Side-chain swaps in a nanobody against a DUF2171 protein

The target, a DUF2171 domain-containing protein from Gemmatimonadota: MSHVFHPGHHALHGITVVLETHGAETFVGRFDSEDTEGVHMLDVGVHDGGAAVSKEEYIRRSAKFGIRADRKHLVVPKDAVARITPLGELGG

The starting nanobody: QVQLVESGGGLVQPGGRLRLSCAASGFTFSRAYMQWYRQSPGTERELVAAILSTGIPIDYGDSVKGRFTISRDNAKTTVYLEMNSLKPEDTATYYCSAINGGREYWGRGTQVTVSS

Modelled complex:
Amino acid sequence: MSHVFHPGHHALHGITVVLETHGAETFVGRFDSEDTEGVHMLDVGVHDGGAAVSKEEYIRRSAKFGIRADRKHLVVPKDAVARITPLGELGG
Amino acid sequence: QVQLVESGGGLVQPGGRLRLSCAASGFTFSRAYMQWYRQSPGTERELVAAILSTGIPIDYGDSVKGRFTISRDNAKTTVYLEMNSLKPEDTATYYCSAINGGREYWGRGTQVTVSS
Repeated sequence: MSHVFHPGHHALHGITVVLETHGAETFVGRFDSEDTEGVHMLDVGVHDGGAAVSKEEYIRRSAKFGIRADRKHLVVPKDAVARITPLGELGG
Repeated sequence: QVQLVESGGGLVQPGGRLRLSCAASGFTFSRAYMQWYRQSPGTERELVAAILSTGIPIDYGDSVKGRFTISRDNAKTTVYLEMNSLKPEDTATYYCSAINGGREYWGRGTQVTVSS
């Protein structure tokens, strides 16, 4: 059973989050805002389904060493978002 | 080993249509994050659109929203860019890009020229 955590925009603004999609992609970056187009993120790293490094290891490395951004700005439509979690809650 | 080959560019009048294709090989396409970029001389490369492995389009550039559509066919390992209502400012080299295995791969590009 999946868990969806979706605090209001105020609580996440400026916080680095892990955005898991329903597909193979996971995005790690700064939460900016959420509107009718979707979730806006800044300085986003992409973990793709072909990566040799697991999603869990990618998240751990991001928490420890920071994010190498692949995108300055990214908008993820709401129907693509499975879960959004602050990086600090996952990276240990 | 990874290859991205763009095609479908050309010369078109304003208001015209083009469909770009990007044939991909050398990786598991169905799990890859795919993108289109474009670049005009003297400018930085800009994102046009991206598409998730599930086929959900994301992140259309503001200047192309409503006119361009990104799609993919995983059986043919191909990404498409349907370009409608073309304008002279759409003139650029269009590049296919993939993020796979933590690396970003690029095609050689296809030229689109919209004559005014």

The site spans target strands carrying Glu25, Phe27, Val46, Leu74 and Val75, loops carrying Ala24, Asp48, Gly49, Arg71 and Pro77, and helical Ala80. Numbering is sequential along each chain rather than by an antibody scheme. All structures and outcomes here are computed, with no binding measured. Each variant is compared with the reference, the best design so far, and swaps always refer to the nanobody.

1. Problem: What does L52N do in CDR2? Solution: The variant is predicted to bind much more weakly. Leu52 rests against the target's Glu25 and Phe27, whereas asparagine yields no reliable pose. A polar amide is probably a poor partner for the phenyl ring.

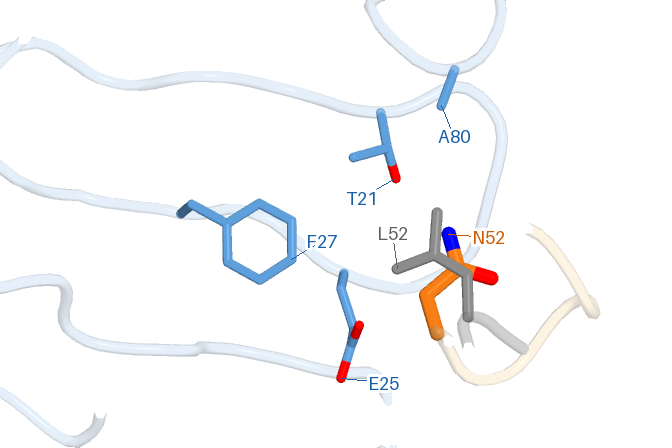
L52N near target Glu25 and Phe27, with the old side chain gray, the new one orange and target residues blue. Dashes in these pictures mark polar contacts in a single prediction; the text goes by what most predictions agree on, which may be fewer bonds.

2. Problem: How does L52Y fare at the same position? Solution: It is predicted to be damaging. The model cannot place this variant with confidence, so new contacts are unknown. Tyrosine may be too large or too polar for leucine's spot beside target Phe27.

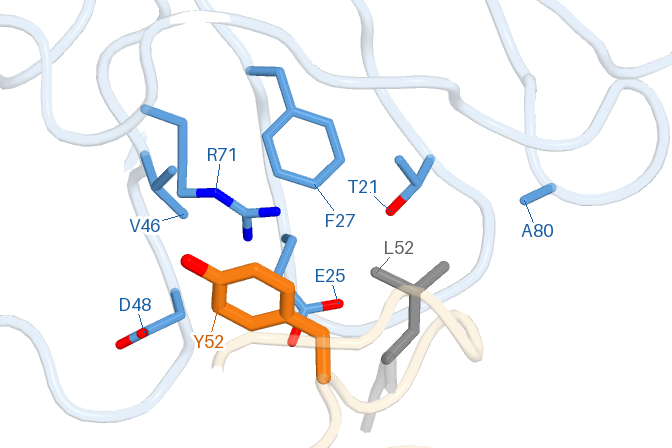
L52Y with target Glu25, Phe27 and Val46.

3. Problem: What follows from N100I in CDR3? Solution: The swap is predicted to be tolerated, and the reference stays. Both side chains only graze target Asp48 and Gly50, so the added hydrophobic surface seems to have little to cover. Binder Tyr33 and Ile99 lose contact with target Val46 and Asp48, respectively, at no evident cost.

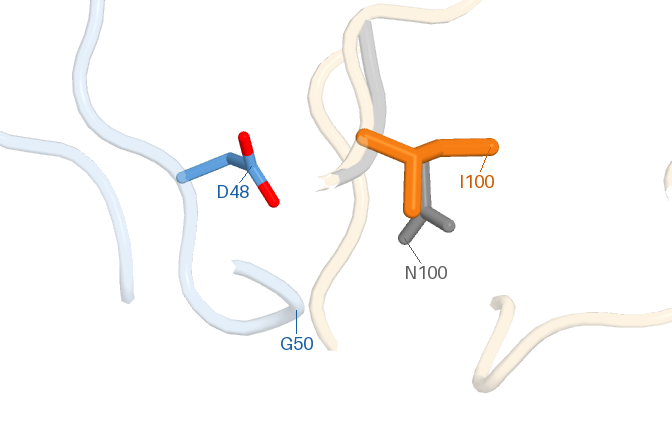
N100I with target Asp48 and Gly50.

4. Problem: What is the effect of S53L in CDR2? Solution: Weaker binding is predicted. Ser53 hydrogen-bonds to the target's Ala24 backbone and to Glu25, which its own backbone also engages. Leucine gives no dependable pose, plausibly because it is larger and lacks the hydroxyl.

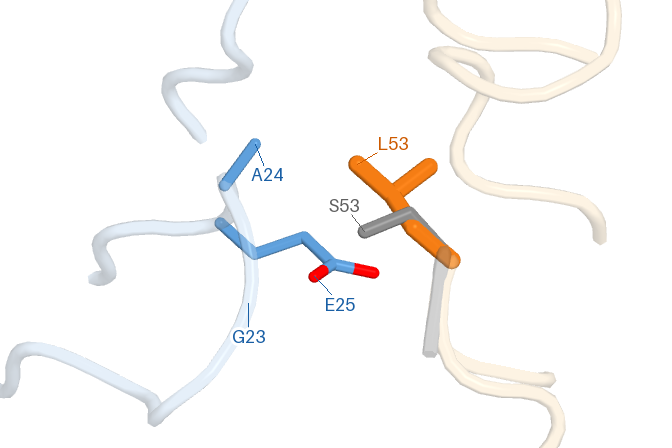
L53 replacing serine (S53L) near target Gly23, Ala24 and Glu25.

5. Problem: How does L52H compare in CDR2? Solution: This variant is predicted to bind more weakly. Leucine's contacts with target Glu25 and Phe27 give way to an uncertain pose. The polar imidazole presumably makes a poor substitute for a hydrocarbon here.

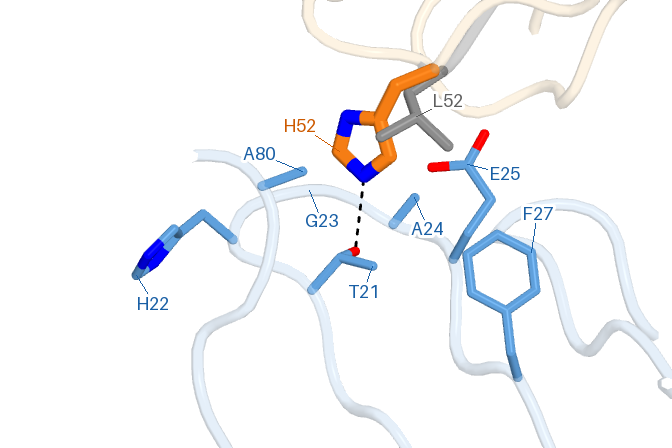
L52H with target Thr21, Glu25 and Phe27.

6. Problem: What happens with P57Y in CDR2? Solution: Predicted binding is about the same, so the swap is not kept. Proline and tyrosine alike hardly reach target Pro77, suggesting a peripheral position. Some contacts with target Asp48 and Gly49 disappear elsewhere without shifting the outcome.

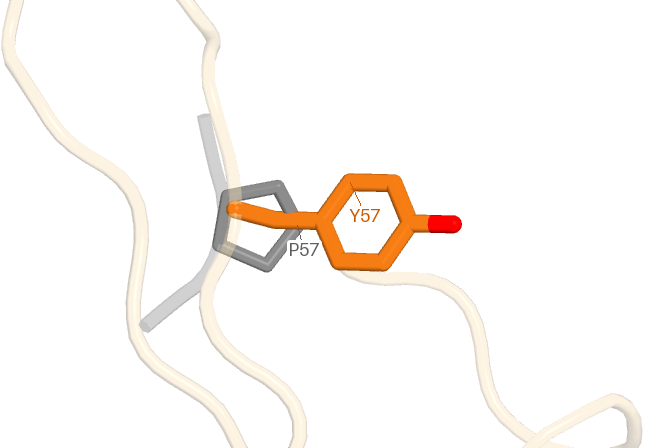
P57Y, with no target residue close enough to be drawn.

7. Problem: What does N100G do in CDR3? Solution: It is predicted to be advantageous and becomes the reference. Asn100 skims target Asp48 and Gly50, while glycine skims only Asp48. The contacts do not explain the gain, though glycine may let the loop adopt a more comfortable shape.

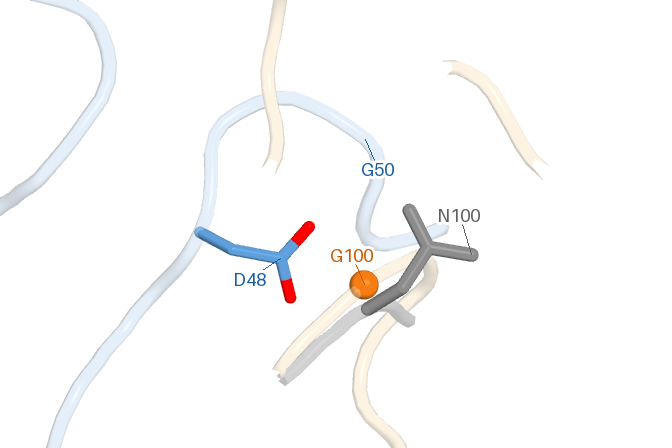
N100G with target Asp48 and Gly50.

8. Problem: How does D59Y fare in CDR2? Solution: The prediction is much weaker binding. Asp59 lies against target Leu74 and hydrogen-bonds to the Val75 backbone. With tyrosine no trustworthy pose emerges, perhaps because a large ring cannot reproduce that short polar link.

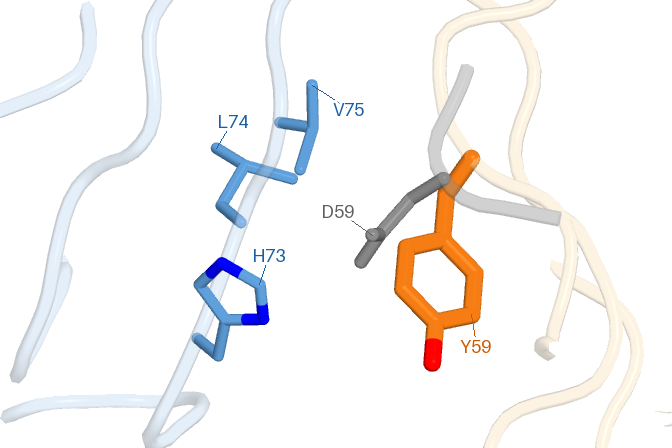
D59Y with target His73, Leu74 and Val75.

9. Problem: What comes of I58V in CDR2? Solution: The swap is predicted to be tolerated but is not adopted. Valine meets target Pro77 just as isoleucine does, so the extra carbon appears dispensable.

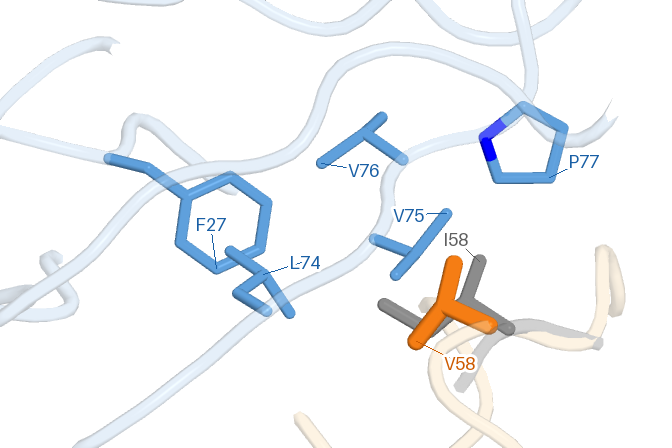
I58V with target Phe27, Val75 and Pro77.

10. Problem: What is the effect of D59M in CDR2? Solution: It is predicted to be damaging. Methionine merely brushes target His73, Leu74 and Val75, and aspartate's hydrogen bond is gone. Binder Ile56 gains contact with target Pro77, and binder Ile58 with Phe27 and the Val75 backbone, while binder Tyr33 loses Val46. The gains apparently fail to offset the losses.

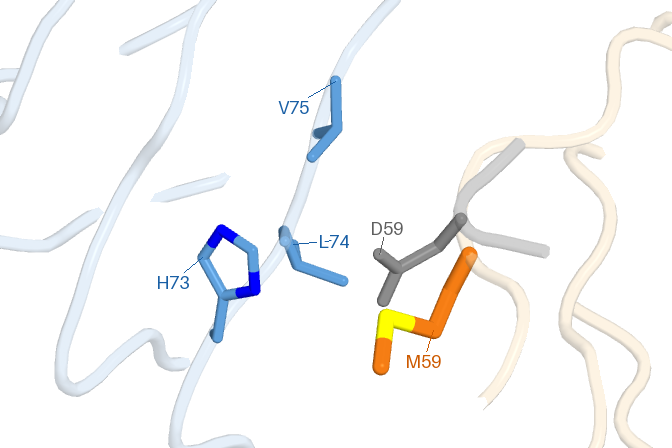
D59M with target His73, Leu74 and Val75.

11. Problem: How does S53R compare in CDR2? Solution: The variant is predicted to bind far more weakly. Arginine could in principle pair with target Glu25, yet no credible pose results. As with leucine, a long side chain probably does not fit where serine hydrogen-bonds to Ala24 and Glu25.

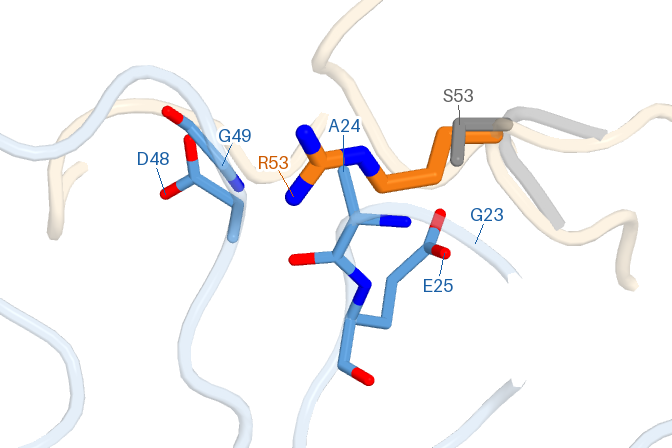
S53R laid onto the earlier design's pose, with target Ala24, Glu25 and Asp48.

12. Problem: What does D59W do in CDR2? Solution: It is predicted to be severely damaging. The model finds no settled placement for this variant. Tryptophan lacks the carboxylate that engages the target's Val75 backbone, and its bulk may add to the penalty.

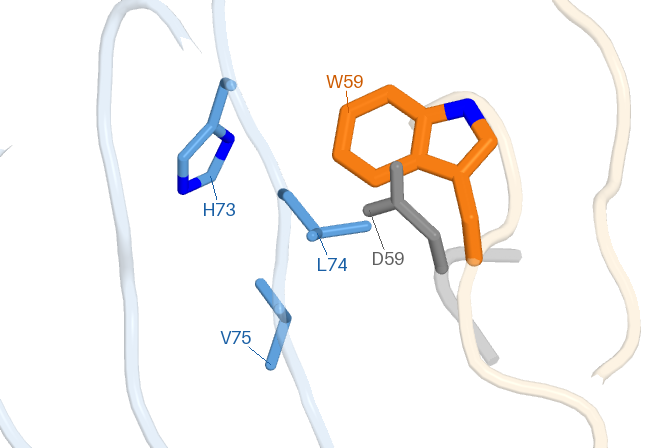
D59W with target His73, Leu74 and Val75.

13. Problem: What follows from L52F in CDR2? Solution: Weaker binding is predicted. Phenylalanine keeps leucine's contacts with target Glu25 and Phe27 and also reaches Ala80. Elsewhere, binder Ile58 meets target Val75 and binder Arg103 pairs with Asp48. However, binder Tyr33 loses Phe27 and Ser53 loses its bond to Ala24, suggesting that the ring unsettles its neighbours.

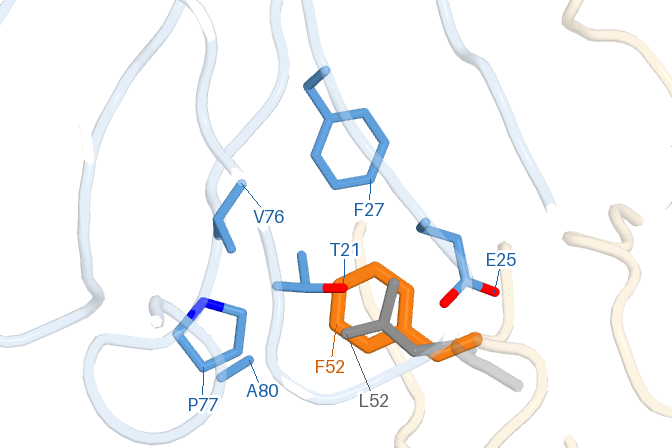
L52F with target Glu25, Phe27 and Ala80.

14. Problem: How does R31K fare in CDR1? Solution: This variant is predicted to bind more tightly and is the new reference, with N100G retained. Lysine preserves the contacts with target Ala24 and Gly49 and the backbone-to-backbone bond to Gly49, but drops arginine's additional bond there. Binder Arg103 gains a salt bridge to target Asp48. That may contribute, although the same bridge appears with L52F.

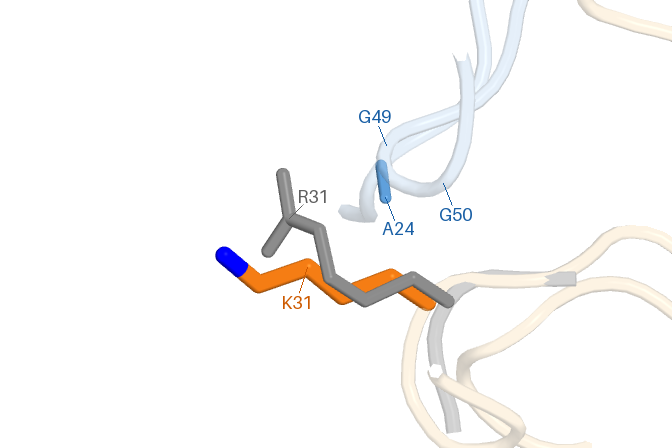
R31K with target Ala24, Gly49 and Gly50.

15. Problem: What happens with D59V in CDR2? Solution: Predicted binding is much weaker. In the current reference, Asp59 forms a salt bridge with target Arg71 and touches Leu74, whereas valine only grazes Val75. Binder Ile58 gains target Phe27, but binder Arg103 loses its bridge to Asp48 and binder Glu104 approaches the like-charged target Asp70. Since valine is small, the missing carboxylate explains this position's results better than bulk alone.

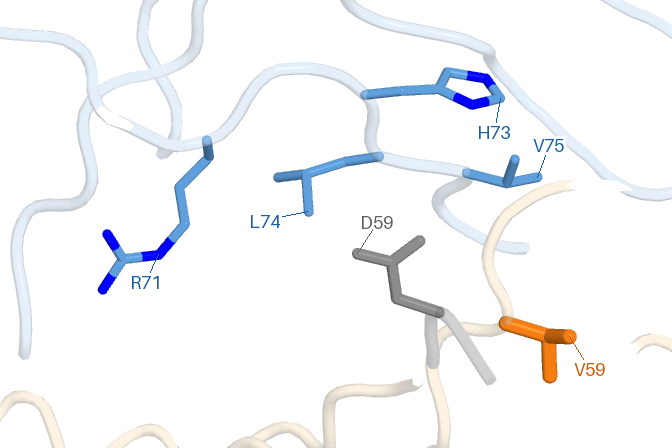
D59V with target Arg71, Leu74 and Val75.

16. Problem: What is the effect of I58T in CDR2? Solution: The variant is predicted to bind much more tightly and becomes the reference. Threonine keeps the contact with target Pro77, which binder Ile56 now touches too. Similarly sized valine made no difference in an earlier reference, hinting that the hydroxyl matters. No new hydrogen bond appears for it, so the contacts leave the size of the gain unexplained.

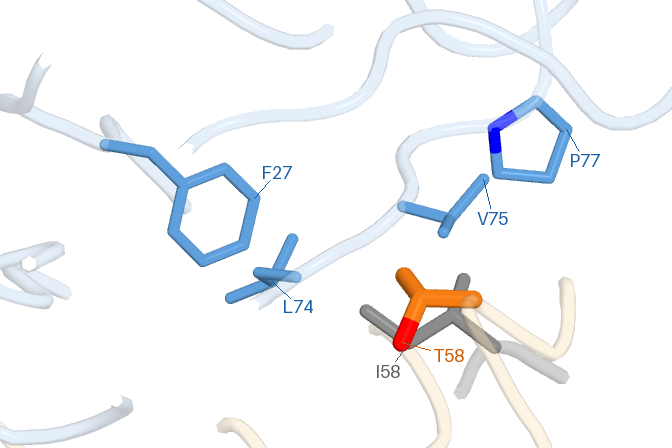
I58T with target Phe27, Val75 and Pro77.

17. Problem: What does A32G do in CDR1? Solution: It is predicted to be tolerated, and the reference stands. Alanine and glycine both make only marginal contact with target Glu25 and Asp48, so the methyl seems to matter little. Binder Arg103 loses a hydrogen bond to the target's Gly50 backbone without apparent cost.

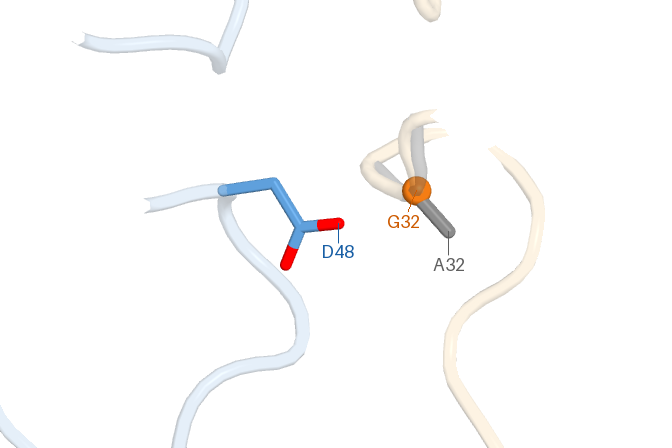
A32G with target Asp48.

The best design overall combines R31K, I58T and N100G: QVQLVESGGGLVQPGGRLRLSCAASGFTFSKAYMQWYRQSPGTERELVAAILSTGIPTDYGDSVKGRFTISRDNAKTTVYLEMNSLKPEDTATYYCSAIGGGREYWGRGTQVTVSS

Its interface is modelled with confidence, and it is predicted to bind much more tightly than the starting nanobody.

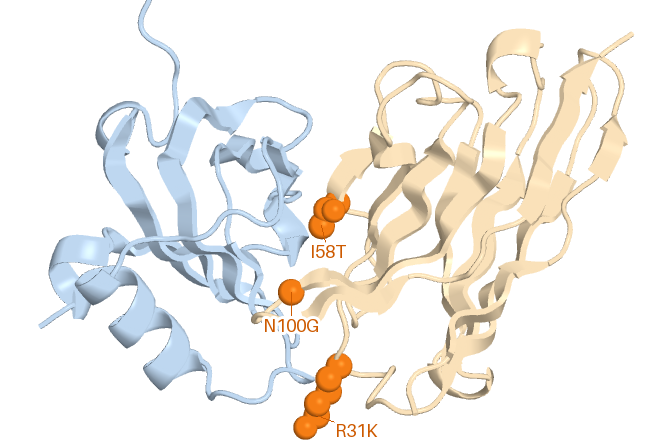
The final complex, with the target pale blue, the binder pale orange and side chains that differ from the start as orange spheres.

The predictions favor three CDR2 residues as they stand: aliphatic Leu52 against target Glu25 and Phe27, small Ser53 hydrogen-bonding to Ala24 and Glu25, and acidic Asp59 engaging Arg71 and the Val75 backbone. They also favor threonine at binder position 58 beside target Pro77, lysine at 31 beside Ala24 and Gly49, and glycine at 100. Binder Tyr33 covers target Phe27, Val46 and Leu74, and binder Lys65 pairs with Glu37, though neither was varied. Binder positions 32 and 57 accept the swaps tried without benefit. The models argue against polar or aromatic side chains at 52, large ones at 53, and hydrophobic replacements for the carboxylate at 59.